Computed binder mutations against a cupin-domain protein

Target, Cupin 2 conserved barrel domain-containing protein: MSSLRPSLSPPAVSSQHHLASTSRDTSSSCDDTASKPESTMPSLSRQDAEAQVRSWGFPTVYTWTDGPNAHYPPHKHGGLTTHLILSGEFTVCYPEDEPRKKETFGPGARIDVPAGKVHEVWMGKEGCTYVIGE
Starting binder, a 79-residue minibinder: QSIYEIIIRKLLLNPNAPAEIENYNGKTLSFGFPYRAGEIYSEEEIEEYAKRAKEILEEKLGFKVDLEEAIEVVRRTLQ

Structure prediction before any mutation:
Amino acid sequence: MSSLRPSLSPPAVSSQHHLASTSRDTSSSCDDTASKPESTMPSLSRQDAEAQVRSWGFPTVYTWTDGPNAHYPPHKHGGLTTHLILSGEFTVCYPEDEPRKKETFGPGARIDVPAGKVHEVWMGKEGCTYVIGE
Amino acid sequence: QSIYEIIIRKLLLNPNAPAEIENYNGKTLSFGFPYRAGEIYSEEEIEEYAKRAKEILEEKLGFKVDLEEAIEVVRRTLQ
Repeated sequence: MSSLRPSLSPPAVSSQHHLASTSRDTSSSCDDTASKPESTMPSLSRQDAEAQVRSWGFPTVYTWTDGPNAHYPPHKHGGLTTHLILSGEFTVCYPEDEPRKKETFGPGARIDVPAGKVHEVWMGKEGCTYVIGE
Repeated sequence: QSIYEIIIRKLLLNPNAPAEIENYNGKTLSFGFPYRAGEIYSEEEIEEYAKRAKEILEEKLGFKVDLEEAIEVVRRTLQ
């Protein structure tokens, strides 16, 4: 069976630029960017959030919780991966971007990582719960 | 099948998955074989990782996992 064929059209507002972007405790040379939306999205239940990620066209959906300060070294995936944050903080950096930036996202944010794009991830001091779609 | 691909990748990439520690107190059972960038993994190691991933997914999370699919996922993740 074919694996990934749909083109996901919804604009991933949370994946770049002047949206939910906050930097704290950054020690690397990745640039800081002030986040525009300070407003808190309403909390989604796990089931509602998973349904939402499915509605974006991701056939495989799973909720994952990382503990405090979890760190994923630079890596990449073969397909597009989305992350919808339910609680805590999710920080991502794309080492191949110019300029390199760390961006921190909180509840309600959607973070898309394109197929093949190298990324490094840090979870906040309270951990992070998020829905993964692939 | 696709859900366990996500989980296997997380387990393989977990920087705190120590080779010597398994969590026996009712929490997550770690792989015990941390990912090492640049290492060449034999088919035997890939199969061993896949068997362990299958065990974790079935015992901890209640999935039914086909071993051959798990082997393919581990191979893709490590290569």

The target belongs to the cupin family, whose members share a small β-barrel fold. The binder sat against one face of it. Target strands supplied Thr60 to Asp66 along with Tyr130, Ile132 and Glu134; a neighboring loop supplied Gly67, Ala70 to Pro74, His75 and His77; and Arg46 came from a helix. The surface is rich in aromatic rings (Tyr62, Trp64, Tyr72, Tyr130), with charges at Arg46, Asp66 and Glu134.

The binder met this face mainly with its first helix. In the starting design, Ile3 packed on the target's Thr60 and Tyr62, Ile6 on Ile132 and Glu134, and Ile7 on Tyr62 and Trp64. Arg9 formed a salt bridge with Glu134 and touched His77. Lys10 lay against Trp64, Tyr72 and Tyr130, with a hydrogen bond to Tyr130, and Leu13 covered Tyr72 and His75. Every structure and every outcome described here was computed, and none was measured. Each trial was compared with the template, meaning the best design so far.

The first trial combined K10F in helix 1 with F63Y in a binder loop. Together they were predicted to be very harmful, and the template stayed as it was. Lys10 had packed on three target aromatics and hydrogen-bonded to Tyr130, while Phe63 only grazed Tyr62. The variant could not be placed reliably, so its new contacts are unknown. Phenylalanine can still stack on rings but cannot make a side-chain hydrogen bond, which may have contributed.

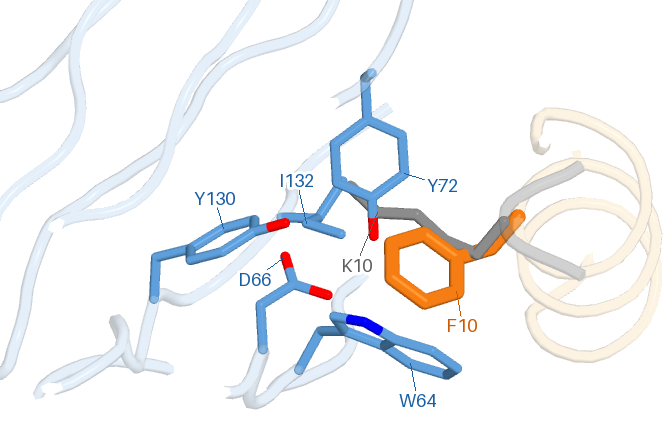
K10F laid onto the earlier design's pose, near target residues Trp64, Tyr72 and Tyr130, with the old side chain gray, the new one orange and the target's residues blue. Only one of the repeated predictions is pictured each time, with dashes for its possible hydrogen bonds; the discussion ignores those that don't recur across predictions.

The second trial paired I3M with L13Q, both in helix 1. Predicted affinity decreased greatly, and the mutations were dropped. Ile3 had packed on Thr60 and Tyr62, and Leu13 on Tyr72 and His75. No dependable pose was available for the variant. Glutamine is polar where leucine was greasy, a likely handicap against Tyr72, though the share owed to I3M is unknown.

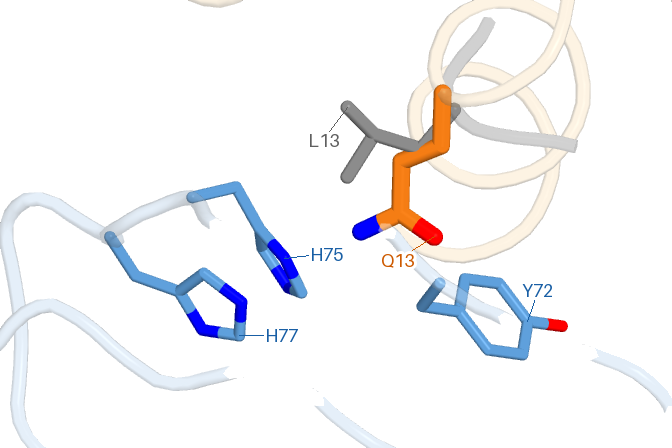
L13Q laid onto the earlier design's pose, near target residues Tyr72, His75 and His77.

Next came I7V with F63Y. The pair was computed to be strongly unfavorable, so the template was kept. Ile7 had sat on the target's Tyr62 and Trp64. Valine is also greasy but smaller, and may have covered the two rings less well; the modelled pose was too uncertain to check this.

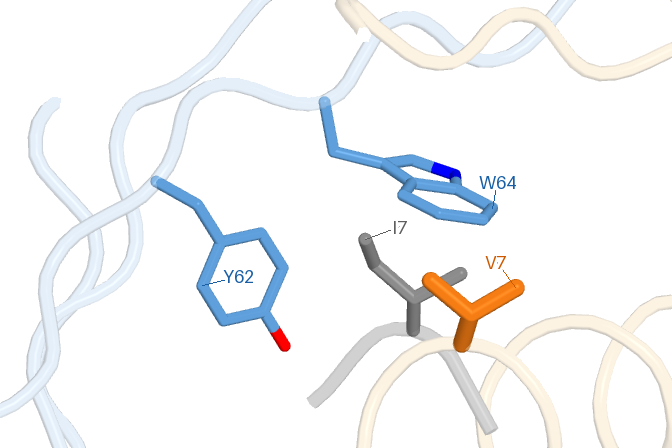
I7V near target residues Tyr62 and Trp64.

The fourth trial changed two loop residues, P15N and N23D. Predicted binding was stronger, and this design became the new template. Pro15 had made no lasting target contact, whereas Asn15 packed on the target's Pro73. Position 23 had no steady contact before or after. Elsewhere, Asn14 gained a hydrogen bond to Asp66, Ala17 packed on Ala70, and Glu20 paired backbone to backbone with Thr65. The gain probably reflects this broader loop contact, but the two mutations were not separated.

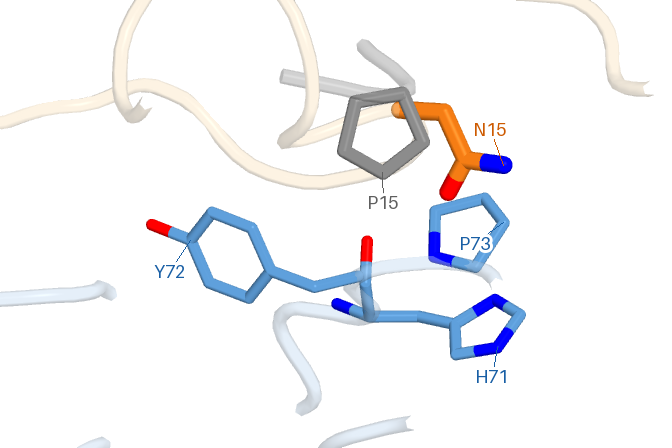
P15N near target residues His71, Tyr72 and Pro73.

S2A and I6F were then tried together, at the start of the chain and in helix 1. Predicted affinity was far lower, and neither was carried forward. Ser2 had packed on Thr60, and Ile6 on Ile132 and Glu134. With no trustworthy pose for the variant, the contacts do not explain the drop.

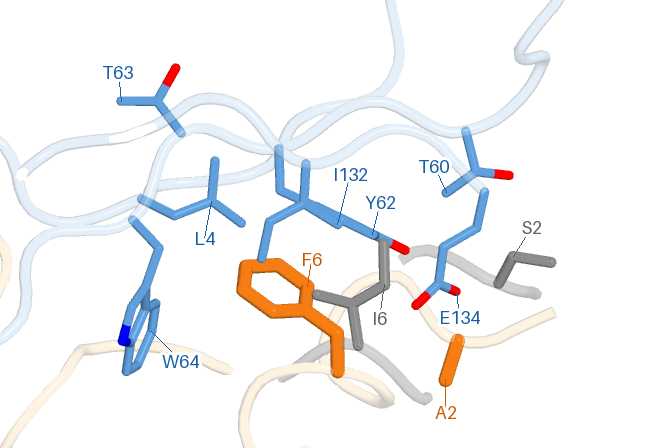
S2A and I6F near target residues Thr60, Tyr62, Ile132 and Glu134.

The sixth trial joined I7M to L13G. It was predicted to be very harmful, leaving the template in place. Ile7 had covered Tyr62 and Trp64, and Leu13 had covered Tyr72 and His75. Glycine has no side chain to pack on the target, so lost contact at position 13 is a plausible cause. The model gave no firm placement, and the effect of methionine cannot be singled out.

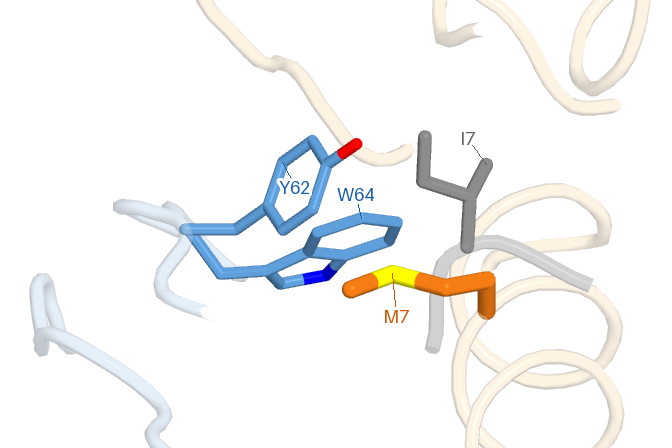
I7M near target residues Tyr62 and Trp64.

I7E and R9G followed, again in helix 1. Predicted binding was much weaker, and the template did not change. The first mutation put a negative charge where isoleucine had faced two aromatic rings. The second removed the arginine that touched His77 and formed a salt bridge with Glu134. Either loss could plausibly hurt, but the variant's own contacts could not be read.

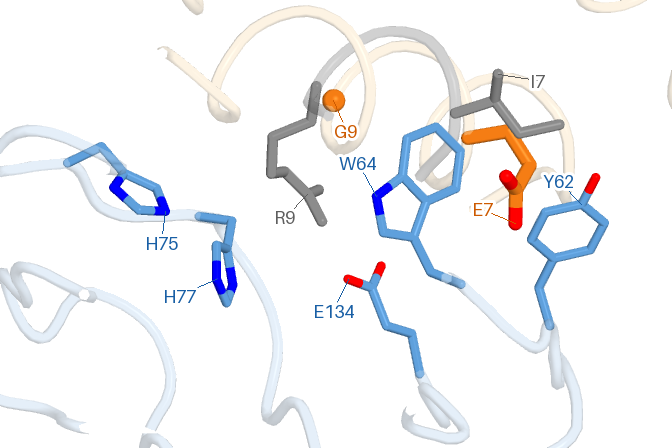
I7E and R9G laid onto the earlier design's pose, near target residues Tyr62, Trp64, His77 and Glu134.

In the eighth trial, S2Y accompanied I6F. The pair was computed to be unfavorable, and it was set aside. Here the pose could be read: Phe6 kept the packing on Ile132 and Glu134, but Tyr2 lost the contact Ser2 had made with Thr60. Glu22 also gave up its salt bridge with Arg46 for packing and a backbone pairing with Thr63. The lost contacts may account for the result.

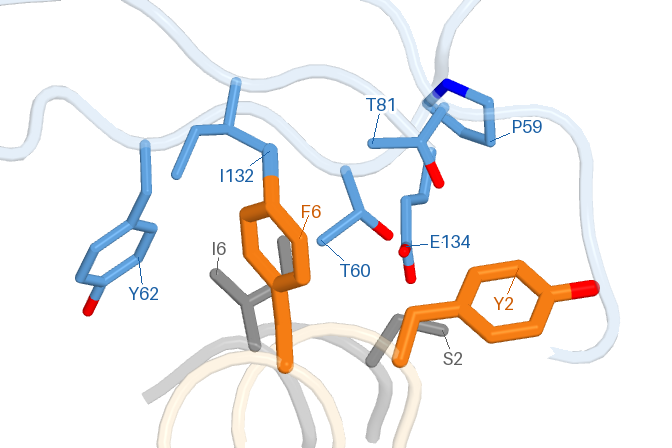
S2Y and I6F near target residues Thr60, Tyr62, Ile132 and Glu134.

E22Q and Y35E altered two binder loops. Predicted affinity was essentially unchanged, so the template was retained. Glutamine carries no charge, and the salt bridge from Glu22 to Arg46 disappeared. Tyr35 had packed on Pro73, and Glu35 did not. Glu20 also lost its packing on Thr65. Losing these contacts had little net effect in the prediction, which suggests that none was critical in that template.

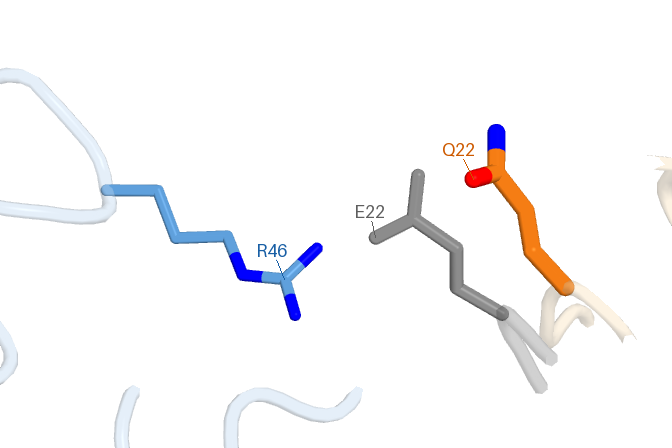
E22Q near target residue Arg46.

The tenth trial placed I7N alongside L13V. Predicted affinity fell sharply, and the template stood. Asparagine is polar and poorly suited to replace isoleucine against Tyr62 and Trp64, while valine is smaller than the leucine that had packed on Tyr72 and His75. Both may have mattered, though the interface of the variant was not reliably modelled.

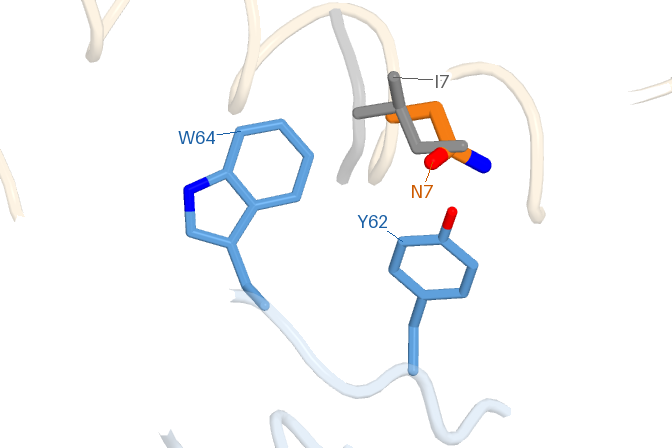
I7N laid onto the earlier design's pose, near target residues Tyr62 and Trp64.

K10V was tested with A37S, a loop mutation. Together they were predicted to be harmful, and the template was not replaced. Ala37 had no steady target contact. Lys10 had packed on Trp64, Tyr72 and Tyr130 and hydrogen-bonded to Tyr130; valine is shorter and cannot form that bond with its side chain. This is a reasonable explanation, but no confident new pose supports it.

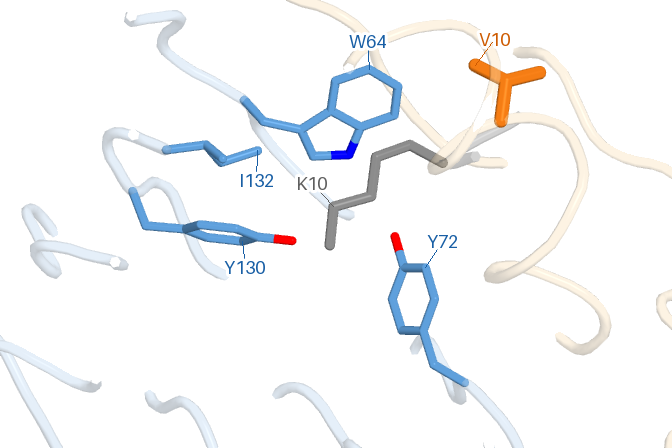
K10V near target residues Trp64, Tyr72 and Tyr130.

The twelfth trial combined I3E and I6F. Predicted binding was weaker, and both mutations were discarded. Ile3 had packed on Thr60 and Tyr62, where a charged glutamate is probably less at home. Ile6 had lain on Ile132 and Glu134. The variant's contacts remained uncertain, so the two effects cannot be told apart.

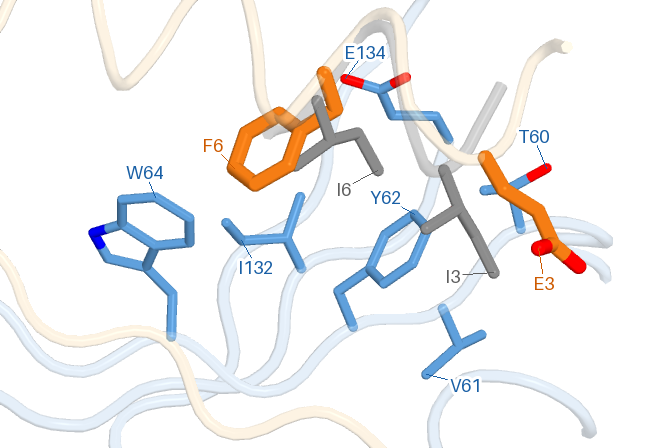
I3E and I6F near target residues Thr60, Tyr62, Ile132 and Glu134.

I7Y came with L61I, the latter in helix 2. The combination was computed to be unfavorable, so the template carried on unaltered. Tyr7 still packed on Tyr62 but no longer on Trp64, and Ile6 shifted from Ile132 toward Tyr62. Leu61 had made only slight contact with Tyr62, and Ile61 made none that lasted. The bulkier tyrosine may have disturbed the packing around it.

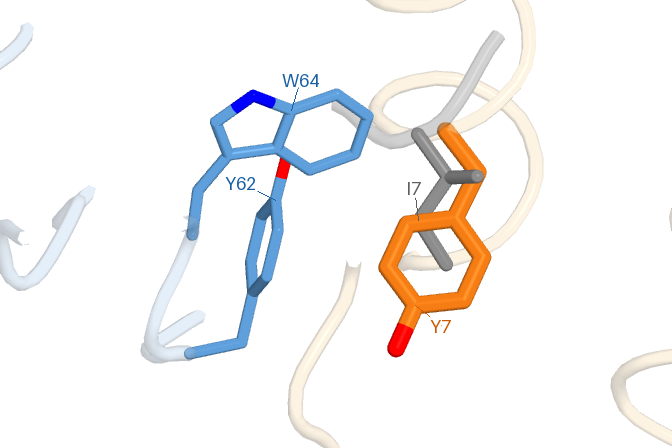
I7Y near target residues Tyr62 and Trp64.

The fourteenth trial brought together I6F and E22G. Predicted affinity increased greatly, and the pair entered the template. Phe6 packed on Tyr62, Trp64 and Ile132, a wider greasy surface than Ile6 had used. Gly22 gave up the side-chain salt bridge with Arg46 but made backbone hydrogen bonds to Arg46 and with Thr63. Ile21 now packed on Tyr62, and Lys10 hydrogen-bonded to Tyr72, while Ile7 lost Tyr62 and Arg9 lost His77. The aromatic packing and backbone pairing plausibly helped together; neither mutation can claim the gain alone.

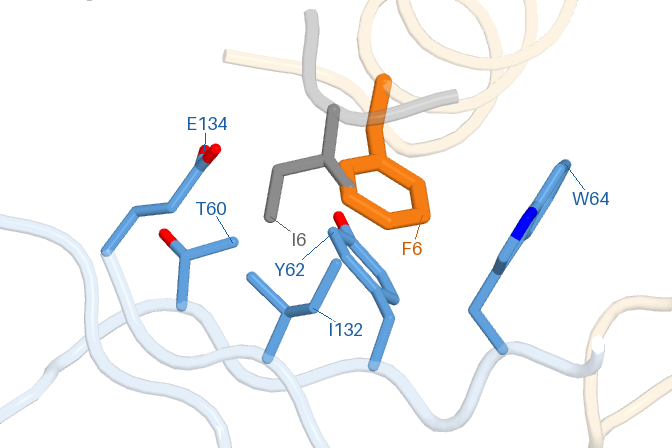
I6F near target residues Tyr62, Trp64, Ile132 and Glu134.

A17S and G22P were both loop mutations. They were predicted to be very harmful, and the template was left alone. Ser17 still packed on Ala70. Pro22 touched Arg46 and Thr63, but both backbone hydrogen bonds made by Gly22 were gone, as was the packing of Ile21 on Tyr62. Proline is rigid and limits backbone hydrogen bonding, a likely reason for the drop.

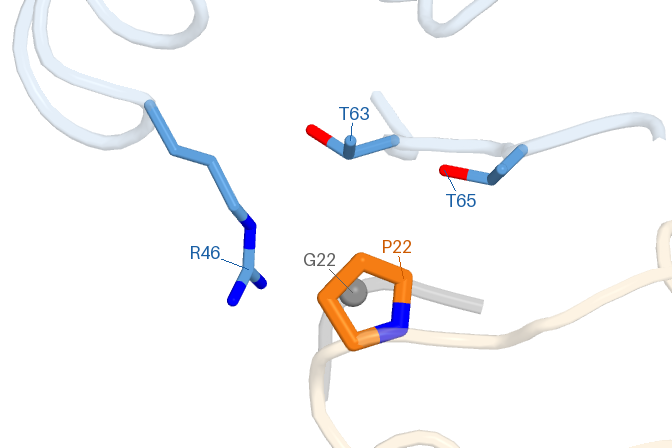
G22P near target residues Arg46, Thr63 and Thr65.

The sixteenth trial introduced L11Y and L13M in helix 1. Predicted affinity was far lower, and the template was unchanged. Leu11 had packed on Trp64, and Leu13 on Tyr72 and His75. Tyrosine is larger and more polar than leucine, so it may have fitted poorly, but the uncertain pose leaves the cause open.

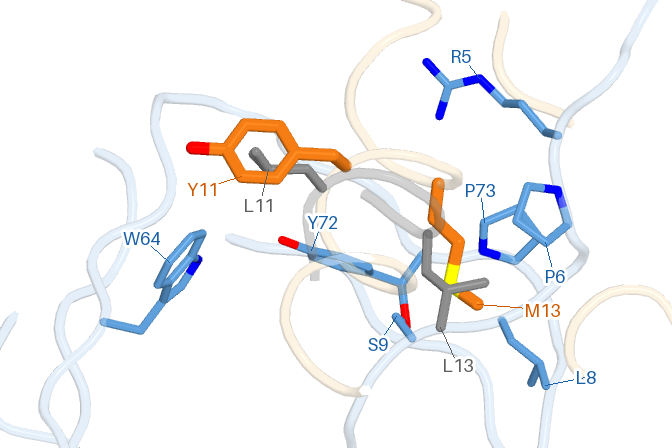
L11Y and L13M near target residues Trp64, Tyr72 and Pro73.

The last trial tested A17V with E20D. Predicted binding was much weaker, and the template held. Val17 kept its packing on Ala70. Asp20, however, lost the backbone pairing with Thr65, and Lys10 lost its hydrogen bond to Tyr72. New contacts from Arg9, Asn14 and Asn15 did not make up for this in the prediction. The lost pairing may be part of the reason.

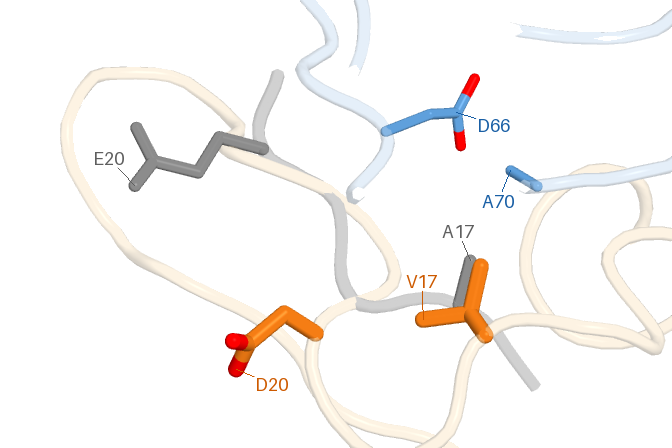
A17V and E20D, with the old binder laid onto the new pose, near target residues Asp66 and Ala70.

The overall best design carried P15N, N23D, I6F and E22G, and its predicted affinity was far higher than that of the start: QSIYEFIIRKLLLNNNAPAEIGDYNGKTLSFGFPYRAGEIYSEEEIEEYAKRAKEILEEKLGFKVDLEEAIEVVRRTLQ

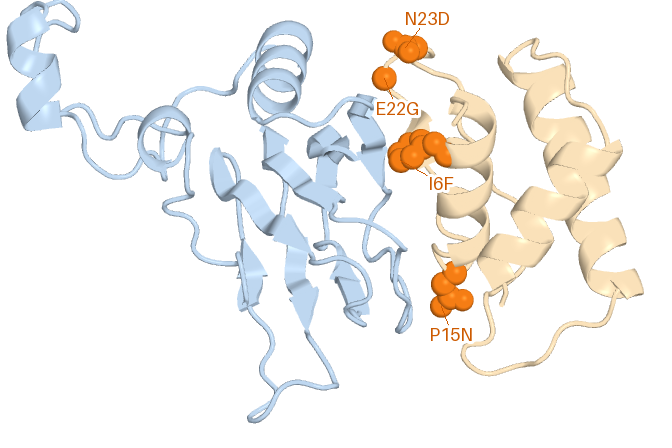
The whole final complex, with the target pale blue, the binder pale orange and the side chains that differ from the start shown as orange spheres.

The predictions favor a binder whose first helix lays a greasy strip over the target's Tyr62, Trp64, Tyr72 and Ile132. Position 7 seems to want isoleucine: valine, methionine, glutamate, asparagine and tyrosine all came out weaker, though always beside a second mutation. Leucine at position 13 has similar support, since glutamine, glycine, valine and methionine all accompanied losses. Position 10 appears to want lysine, which can both pack on the rings and hydrogen-bond to Tyr72 and Tyr130; phenylalanine and valine came with weaker predictions. Arg9, facing Glu134, is worth keeping, on thinner evidence.

Phenylalanine at position 6 depends on its surroundings. It accompanied losses beside S2A, S2Y and I3E, and a large gain only beside E22G. Around positions 20 to 22, the predictions favor a strand edge that pairs through its backbone with Thr63 and Thr65. Glycine suited position 22 in the best design, and proline there is best avoided. Small alanine at position 17 looks safest, although the contacts do not show why serine and valine fared badly. In the loops, asparagine at 15 and aspartate at 23 arrived together with a gain, and in the final model Asp23 formed a salt bridge with Arg46. Above all, avoid polar or charged side chains against the aromatic patch, and avoid trimming the greasy ones that cover it.